Designing a minibinder for a Planococcus citri phosphatase

The target is magnesium-dependent phosphatase 1-like isoform X1 from Planococcus citri.

Target sequence: MSYNEKLIVFDLDYTLWPLHVDECATPFSTNQQNRAVMDNFGRVCYLYSDTLKILSFLKKKNYTIAIASRAENICGSYQLLQLFGIADYFRYKEIYPGSKVQHFTVLRAKSNVDYKDIIFFDNDGRNIRDVQKLGVNCVLLTEEISFKFILSILNPKKKK

Starting binder sequence: MKRLSTDEMVDAFRKLIGFSNADPGNEKAKRLLDEFIDAFDGGSPKVYSVANQMVAEVEKAEAQ

The predicted pose of the binder on its target:
């Protein structure tokens, strides 16, 4: 069954995909021939290899999934989520500049999930520092996200 | 003044975040955002007073 966490929150840039949306040329598009997602200069955009598998697994296990992102290019971020076909995995999408304390205030209010029951994945230690002060279970990503890693975090019985 | 629902307060908060990001010199917006966070997380009845001030700031910004 599920673990104690009731809400799982992901950062976007360098957490679910190896890019900074704010450094891309918008709008994004898809190449009709090969379905590649590209920025306006034709640079190919990718998800991390396990992103789809992770999101599918979490959805299948009835976890509620959300985004907390500080990207300035809000429209570009939403467009990428749509083009990669992952937008519908996220019950809540909080994407805007500023301290993620703001994002988590909204997430707590909308979800009615206490901070102690939230787990947050982010590659930026500054965001982890700020958000863990709220009592959120924060996980700093030092490598590309993988399915095995997510399972190890969500199933603490395998860890002593 | 009317006691706003949680949904109404969050809507005002989200909108005020947007206006604060668009106008970084608006110190009142920054202060209200911080006050709302503290009052909401603390379960303080001041949350209603702060939320009404946030609505007023949002309405002022939308009128510009």
């Amino acid at each position: 069954m599920s673990y104690n966490e009731k809400l799982i929150v992901f950062d976007l840039d360098y957490t679910l995909w190896p890019l900074h949306v704010d450094e891309c040329a918008t709008p994004f598009s898809t190449n009709q021939q090969n379905r590649a997602v590209m920025d306006n200069f034709g640079r190919v955009c990718y998800l991390y290899s396990d992103t789809l598998k992770i999101l599918s697994f979490l959805k299948k296990k009835n976890y509620t999934i959300a985004i907390a992102s500080r990207a300035e290019n809000i429209c570009g971020s939403y467009q990428l989520l749509q083009l990669f076909g992952i937008a519908d995995y996220f019950r809540y999408k909080e994407i805007y500049p500023g301290s993620k304390v703001q994002h988590f205030t909204v997430l707590r209010a909308k979800s009615n999930v206490d901070y102690k029951d939230i787990i947050f994945f982010d590659n930026d230690g500054r965001n982890i520092r700020d958000v863990q002060k709220l009592g959120v279970n924060c996980v700093l990503l030092t490598e590309e996200i993988s399915f095995k890693f997510i399972l190890s975090i969500l199933n603490p019985k395998k860890k002593k | 003044m009317k006691r706003l629902s949680t949904d109404e307060m969050v809507d005002a908060f989200r909108k005020l975040i947007g206006f604060s990001n668009a106008d970084p010199g608006n110190e009142k917006a920054k202060r209200l955002l911080d006050e709302f966070i503290d009052a909401f997380d603390g379960g303080s009845p001041k949350v209603y007073s702060v939320a009404n001030q946030m609505v007023a700031e949002v309405e002022k910004a939308e009128a510009q």

Every structure and outcome here is computed by a structure prediction model, and none has been tested in the lab.

1. The first candidate is I17L+I37F. In the starting binder, I17 on helix 1 rests against target Y96 and Q102, while I37 on helix 2 meets target V101 and T105. The pair is computed to be strongly unfavorable, and the model cannot place the binder with confidence. Both new side chains are still hydrophobic, so shape may matter at one or both sites. The starting design remains the parent sequence.

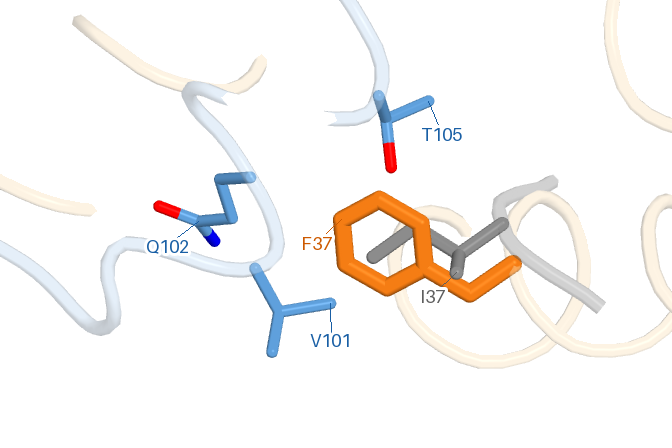
I37F overlaid on the parent pose near target V101, Q102 and T105, with the old side chain gray, the new one orange and target residues blue. In every panel, a dashed line is a polar contact in that particular model; a bond that most other predictions lack is treated as absent in the text.

2. Next comes F13Y+I37K. The binder's F13 lies across target Q102, T105 and V106, and I37 touches target V101 and T105. This candidate is predicted to bind worse and is dropped. Y13 keeps all three contacts, while K37 reaches only V101. The lost contact suggests that lysine covers this patch less well than isoleucine, although the tyrosine's hydroxyl could also carry a cost.

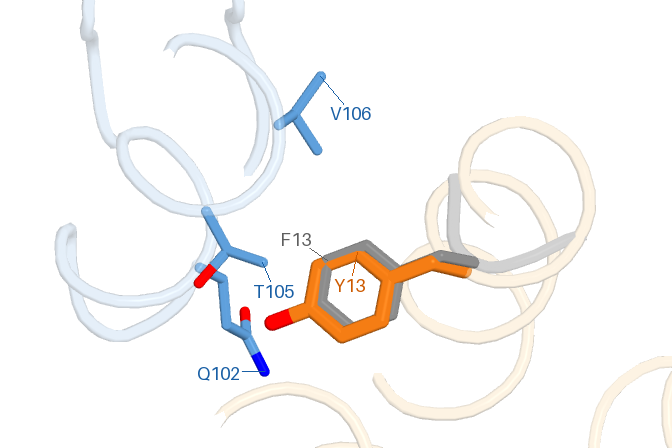
F13Y beside target Q102, T105 and V106.

3. I17R+D41Y alters both contacting helices. I17 sits against target Y96 and Q102, and D41 forms a salt bridge with target R108 and a hydrogen bond with target Y115. Predicted binding is much worse, with no reliable docking, so the parent sequence stays. Arginine brings charge into a hydrophobic contact, and tyrosine puts a large ring where a short polar group fitted. Either could be responsible.

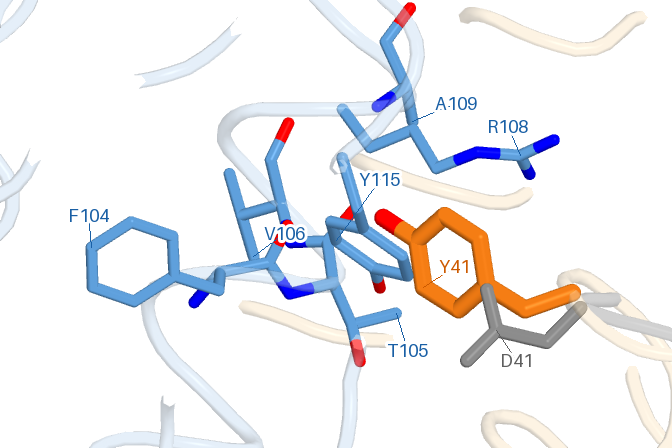
D41Y overlaid on the parent pose, with target T105, R108, A109 and Y115 among the residues around it.

4. In I17V+F36V, two binder side chains shrink: I17, which touches target Y96 and Q102, and F36, which leans on target T105. The change is computed to be highly unfavorable and is discarded. The binder's position becomes uncertain, perhaps because valine leaves gaps at the interface or between the binder's own helices.

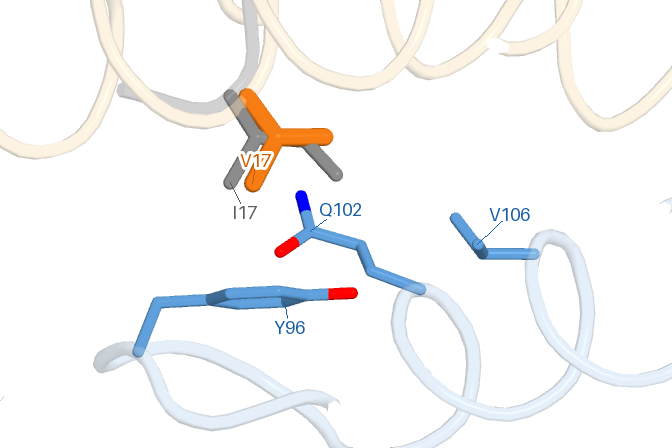
I17V on the parent pose, next to target Y96, Q102 and V106.

5. F36Y+F40W enlarges two rings on binder helix 2, where F36 contacts target T105 and F40 covers target A109. The candidate is predicted to bind far worse, and the model finds no convincing complex. Both sites remain aromatic, so the trouble may be a lack of room for the extra hydroxyl or the larger ring. Neither substitution is kept.

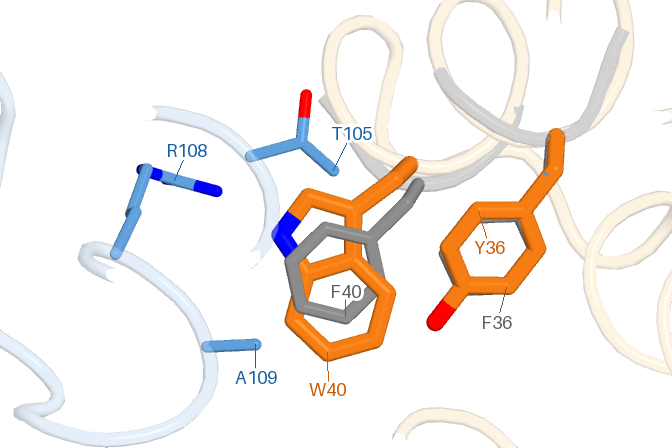
F40W and F36Y overlaid on the parent pose by target T105, R108 and A109.

6. F13V+I37E replaces the binder ring spanning target Q102, T105 and V106, along with the isoleucine against target V101 and T105. The result is computed to be very unfavorable, leaving the parent sequence unchanged. No dependable pose emerges. Valine probably cannot span the same surface, and glutamate would be costly to bury beside a hydrophobic residue.

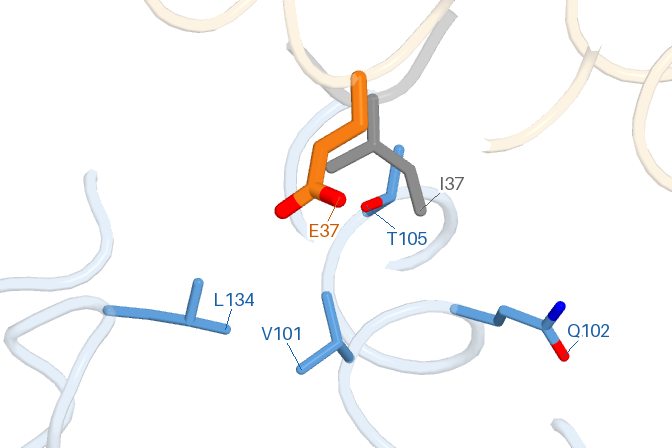
I37E on the parent pose, with target V101, Q102, T105 and L134.

7. Candidate F13W+L33E pairs a larger ring at the binder site facing target Q102, T105 and V106 with a change to L33, a helix 2 residue that only grazes target Q102. It is predicted to bind much worse and is set aside. The model is unsure where the binder goes. Tryptophan may crowd the interface, or the loss of leucine may unsettle the binder's fold.

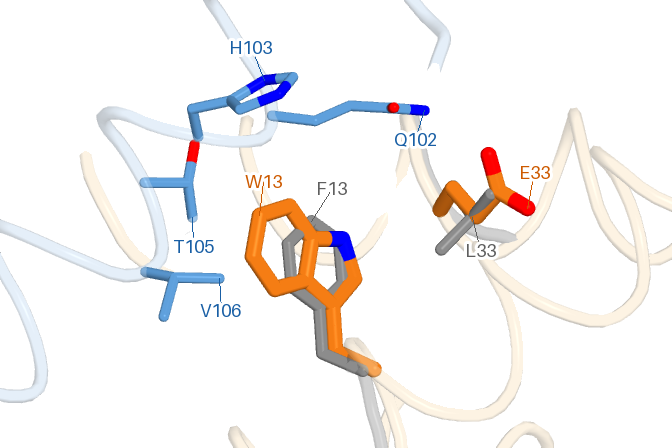
F13W and L33E overlaid on the parent pose near target Q102, H103, T105 and V106.

8. T6S+F40S puts serine at two binder positions near target A109, which T6 brushes from helix 1 and F40 presses against from helix 2. The computed effect is strongly unfavorable, so the parent sequence stands. No trustworthy placement is found. Removing a whole phenyl ring seems a likelier cause than trimming a methyl group, though the two are not tested separately.

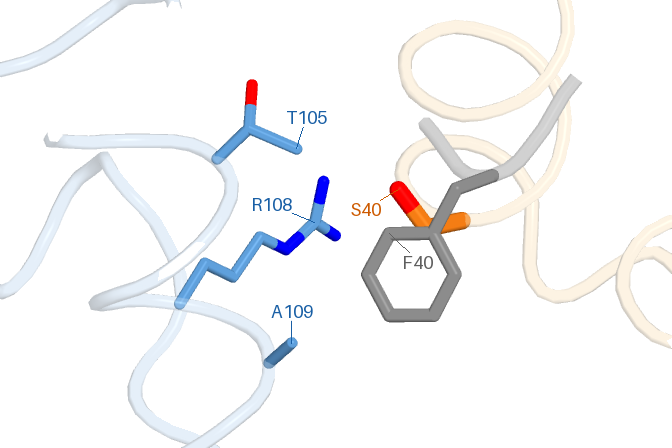
F40S with target T105, R108 and A109.

9. V10I+R14K makes two conservative substitutions on binder helix 1. V10 touches target K110, while R14 forms a salt bridge with target E94, contacts target V106 and lies near the like charge of K110. The candidate is predicted to bind better and becomes the parent sequence. I10 now meets target V106 and A109 instead of K110. K14 keeps the salt bridge and the V106 contact and adds target Y96, though it is still close to K110. The gain may come from either substitution or both, plausibly through fuller coverage of the nonpolar surface.

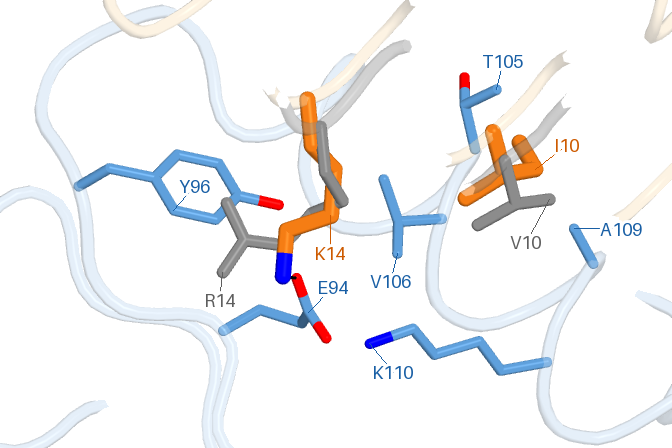
R14K and V10I among target E94, Y96, V106, A109 and K110.

10. L33V+F40A trims two side chains on binder helix 2. L33 makes only glancing contact with target Q102. In the new parent sequence, F40 lies against target T105, R108 and A109, with a backbone hydrogen bond to R108. This pair is computed to be very unfavorable and is not retained. As with F40S, the model cannot settle on a pose, which is consistent with a need for the ring at position 40.

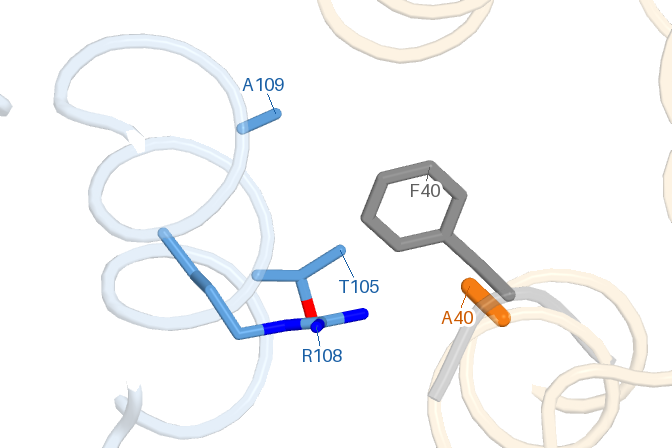
F40A overlaid on the parent pose beside target T105, R108 and A109.

11. K14Y+D41S changes two charged binder residues. K14 pairs with target E94 and touches Y96 and V106, while D41 pairs with target R108 and hydrogen bonds to Y115. Binding is predicted to be far worse, and the parent sequence is kept. The docking is unreliable. Tyrosine cannot supply a positive charge for E94, and serine may be too short to reach Y115.

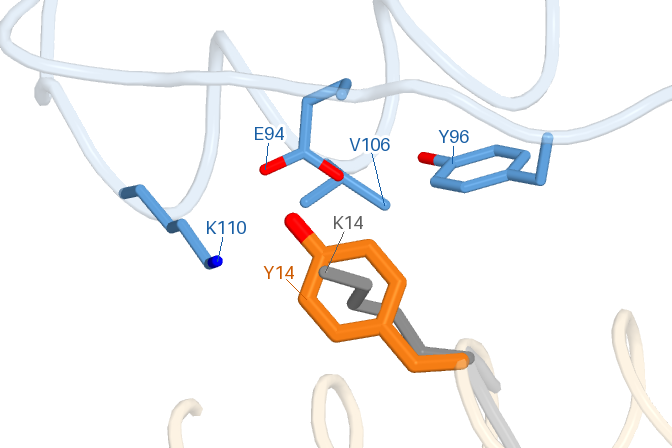
K14Y on the parent pose, near target E94, Y96, V106 and K110.

12. D41N+E59K swaps the binder aspartate that engages target R108 and Y115 for its neutral amide, and reverses a charge on helix 3, where E59 has no consistent contact with the target. The candidate is computed to be strongly favorable, and both substitutions enter the parent sequence. N41 gives up the salt bridge but hydrogen bonds to both target T105 and Y115, and binder T6 now rests on target A109. K59 stays clear of the interface. Asparagine can donate as well as accept hydrogen bonds at about aspartate's size, which may explain why it suits this site, although an indirect contribution from K59 cannot be excluded.

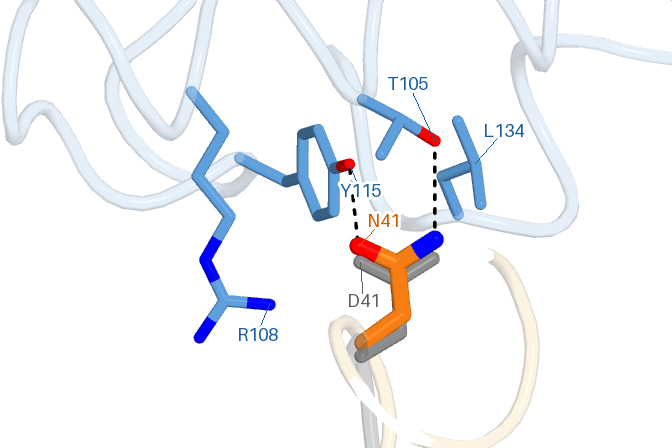
D41N with target T105, R108, Y115 and L134.

13. I10K+I17R places positive charges on binder helix 1, where I10 touches target V106 and A109, and I17 touches target Y96 and Q102. It is predicted to bind much worse and is dropped, with the binder's orientation left unresolved. Both substitutions replace hydrophobic contacts with charged groups, and K10 might also be repelled by the nearby target K110.

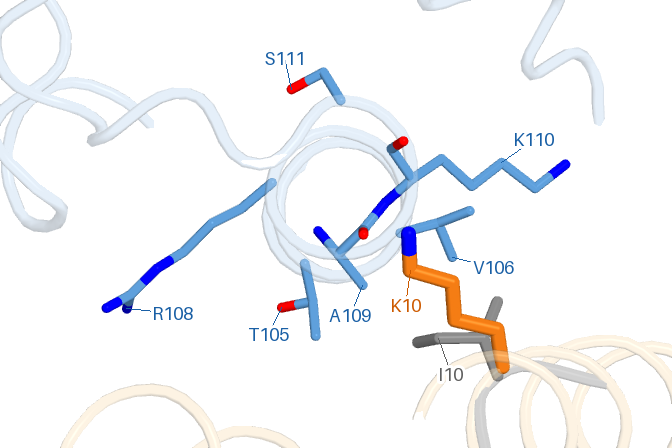
I10K overlaid on the parent pose, with target V106, R108, A109 and K110 among its neighbors.

14. F13L+F40Y revisits the binder rings at 13, against target Q102, T105 and V106, and at 40, against target T105 and A109. The combination is computed to be highly unfavorable, so the parent sequence holds. L13 retains only V106, whereas Y40 keeps both partners. Elsewhere, binder F36 loses target T105 and binder I37 loses target V101, while binder I10 picks up target K110. The binder appears to shift, perhaps because leucine covers too little surface, though the new hydroxyl could contribute.

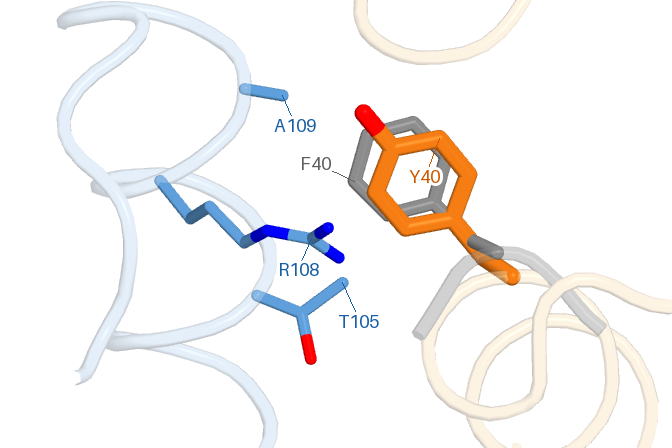
F40Y next to target T105, R108 and A109.

15. In I10Q+I17Y, an amide replaces the binder isoleucine on target V106 and A109, and a ring replaces the one on target Y96 and Q102. Predicted binding is far worse, and neither is carried forward. The model offers no credible arrangement of the two proteins. Glutamine may be too polar for its site, or tyrosine too bulky beside the target's Y96 loop.

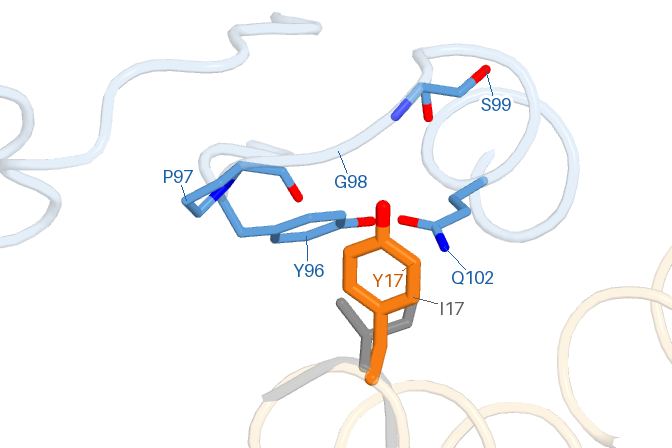
I17Y on the parent pose, alongside target Y96, P97, G98, S99 and Q102.

16. T6V+G25E changes binder T6, which rests on target A109, and G25, a loop residue with no regular target partner. This candidate is predicted to bind better and takes over as the parent sequence. V6 still touches A109, and E25 makes no lasting contact, so the contacts alone do not explain the gain. Trading threonine's hydroxyl for a methyl may suit the nonpolar alanine, but the loop substitution could matter too.

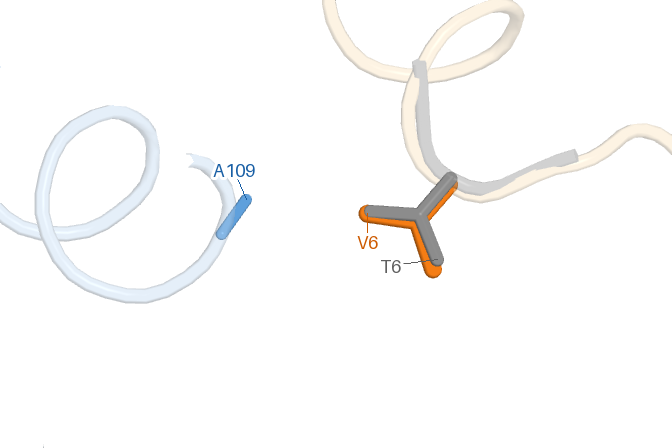
T6V beside target A109.

17. F13M+K14M puts methionine at two adjacent binder positions. F13 covers target Q102, T105 and V106, and K14 pairs with target E94 while touching Y96 and V106. The change is computed to be very unfavorable and is discarded. No well-defined complex is predicted. A flexible chain may be a poor stand-in for the flat ring, and a neutral one cannot form the salt bridge.

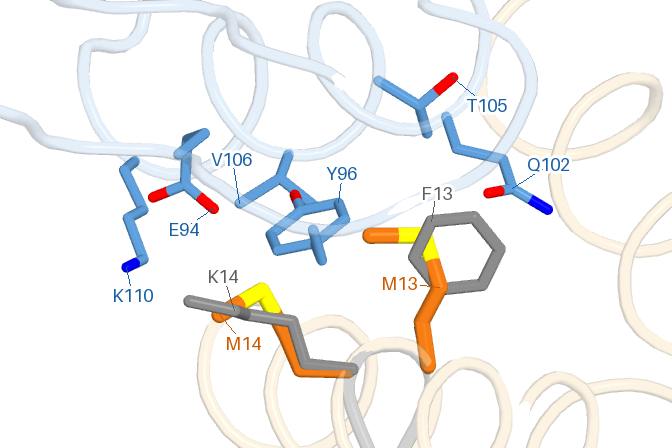
K14M and F13M overlaid on the parent pose near target E94, Y96, Q102, T105, V106 and K110.

The best design is candidate 16, which carries T6V+V10I+R14K+G25E+D41N+E59K. Its modelled interface is confident, and it is predicted to bind far better than the starting design.

Final binder sequence: MKRLSVDEMIDAFKKLIGFSNADPENEKAKRLLDEFIDAFNGGSPKVYSVANQMVAEVKKAEAQ

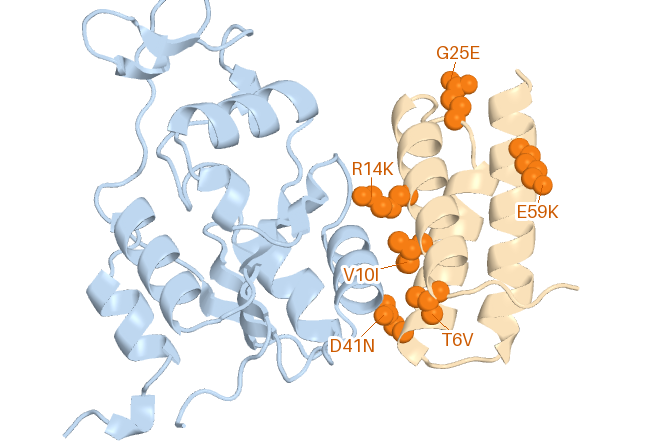
The final complex, with the target pale blue, the binder pale orange and the side chains that differ from the start as orange spheres.

The predictions favor a binder that lays closely fitting hydrophobic side chains along the target helix from V101 to K110. On binder helix 1, V6 and I10 cover target A109, with I10 also reaching V106. F13 spans target Q102, T105 and V106, and I17 meets target Y96 and Q102. On binder helix 2, F36 and F40 flank target T105, F40 extends to A109, and I37 touches target V101 and Q102.

Around this core, the favored polar contacts are a lysine at binder position 14 paired with target E94, and an asparagine at 41 that hydrogen bonds to target T105 and Y115. The salt bridge to target R108 appears dispensable. Binder N21, which is never varied, hydrogen bonds to the backbone of target P97.

The predictions argue against charged or polar groups at binder positions 10, 17 and 37, against removing the positive charge at 14, and against serine or tyrosine at 41. They also favor keeping L33 and the exact shapes of F13, I17, F36, I37 and F40, since every candidate that alters one of these is predicted to bind worse, even when the replacement is similar. Because all substitutions come in pairs, the preference at any single position remains an inference.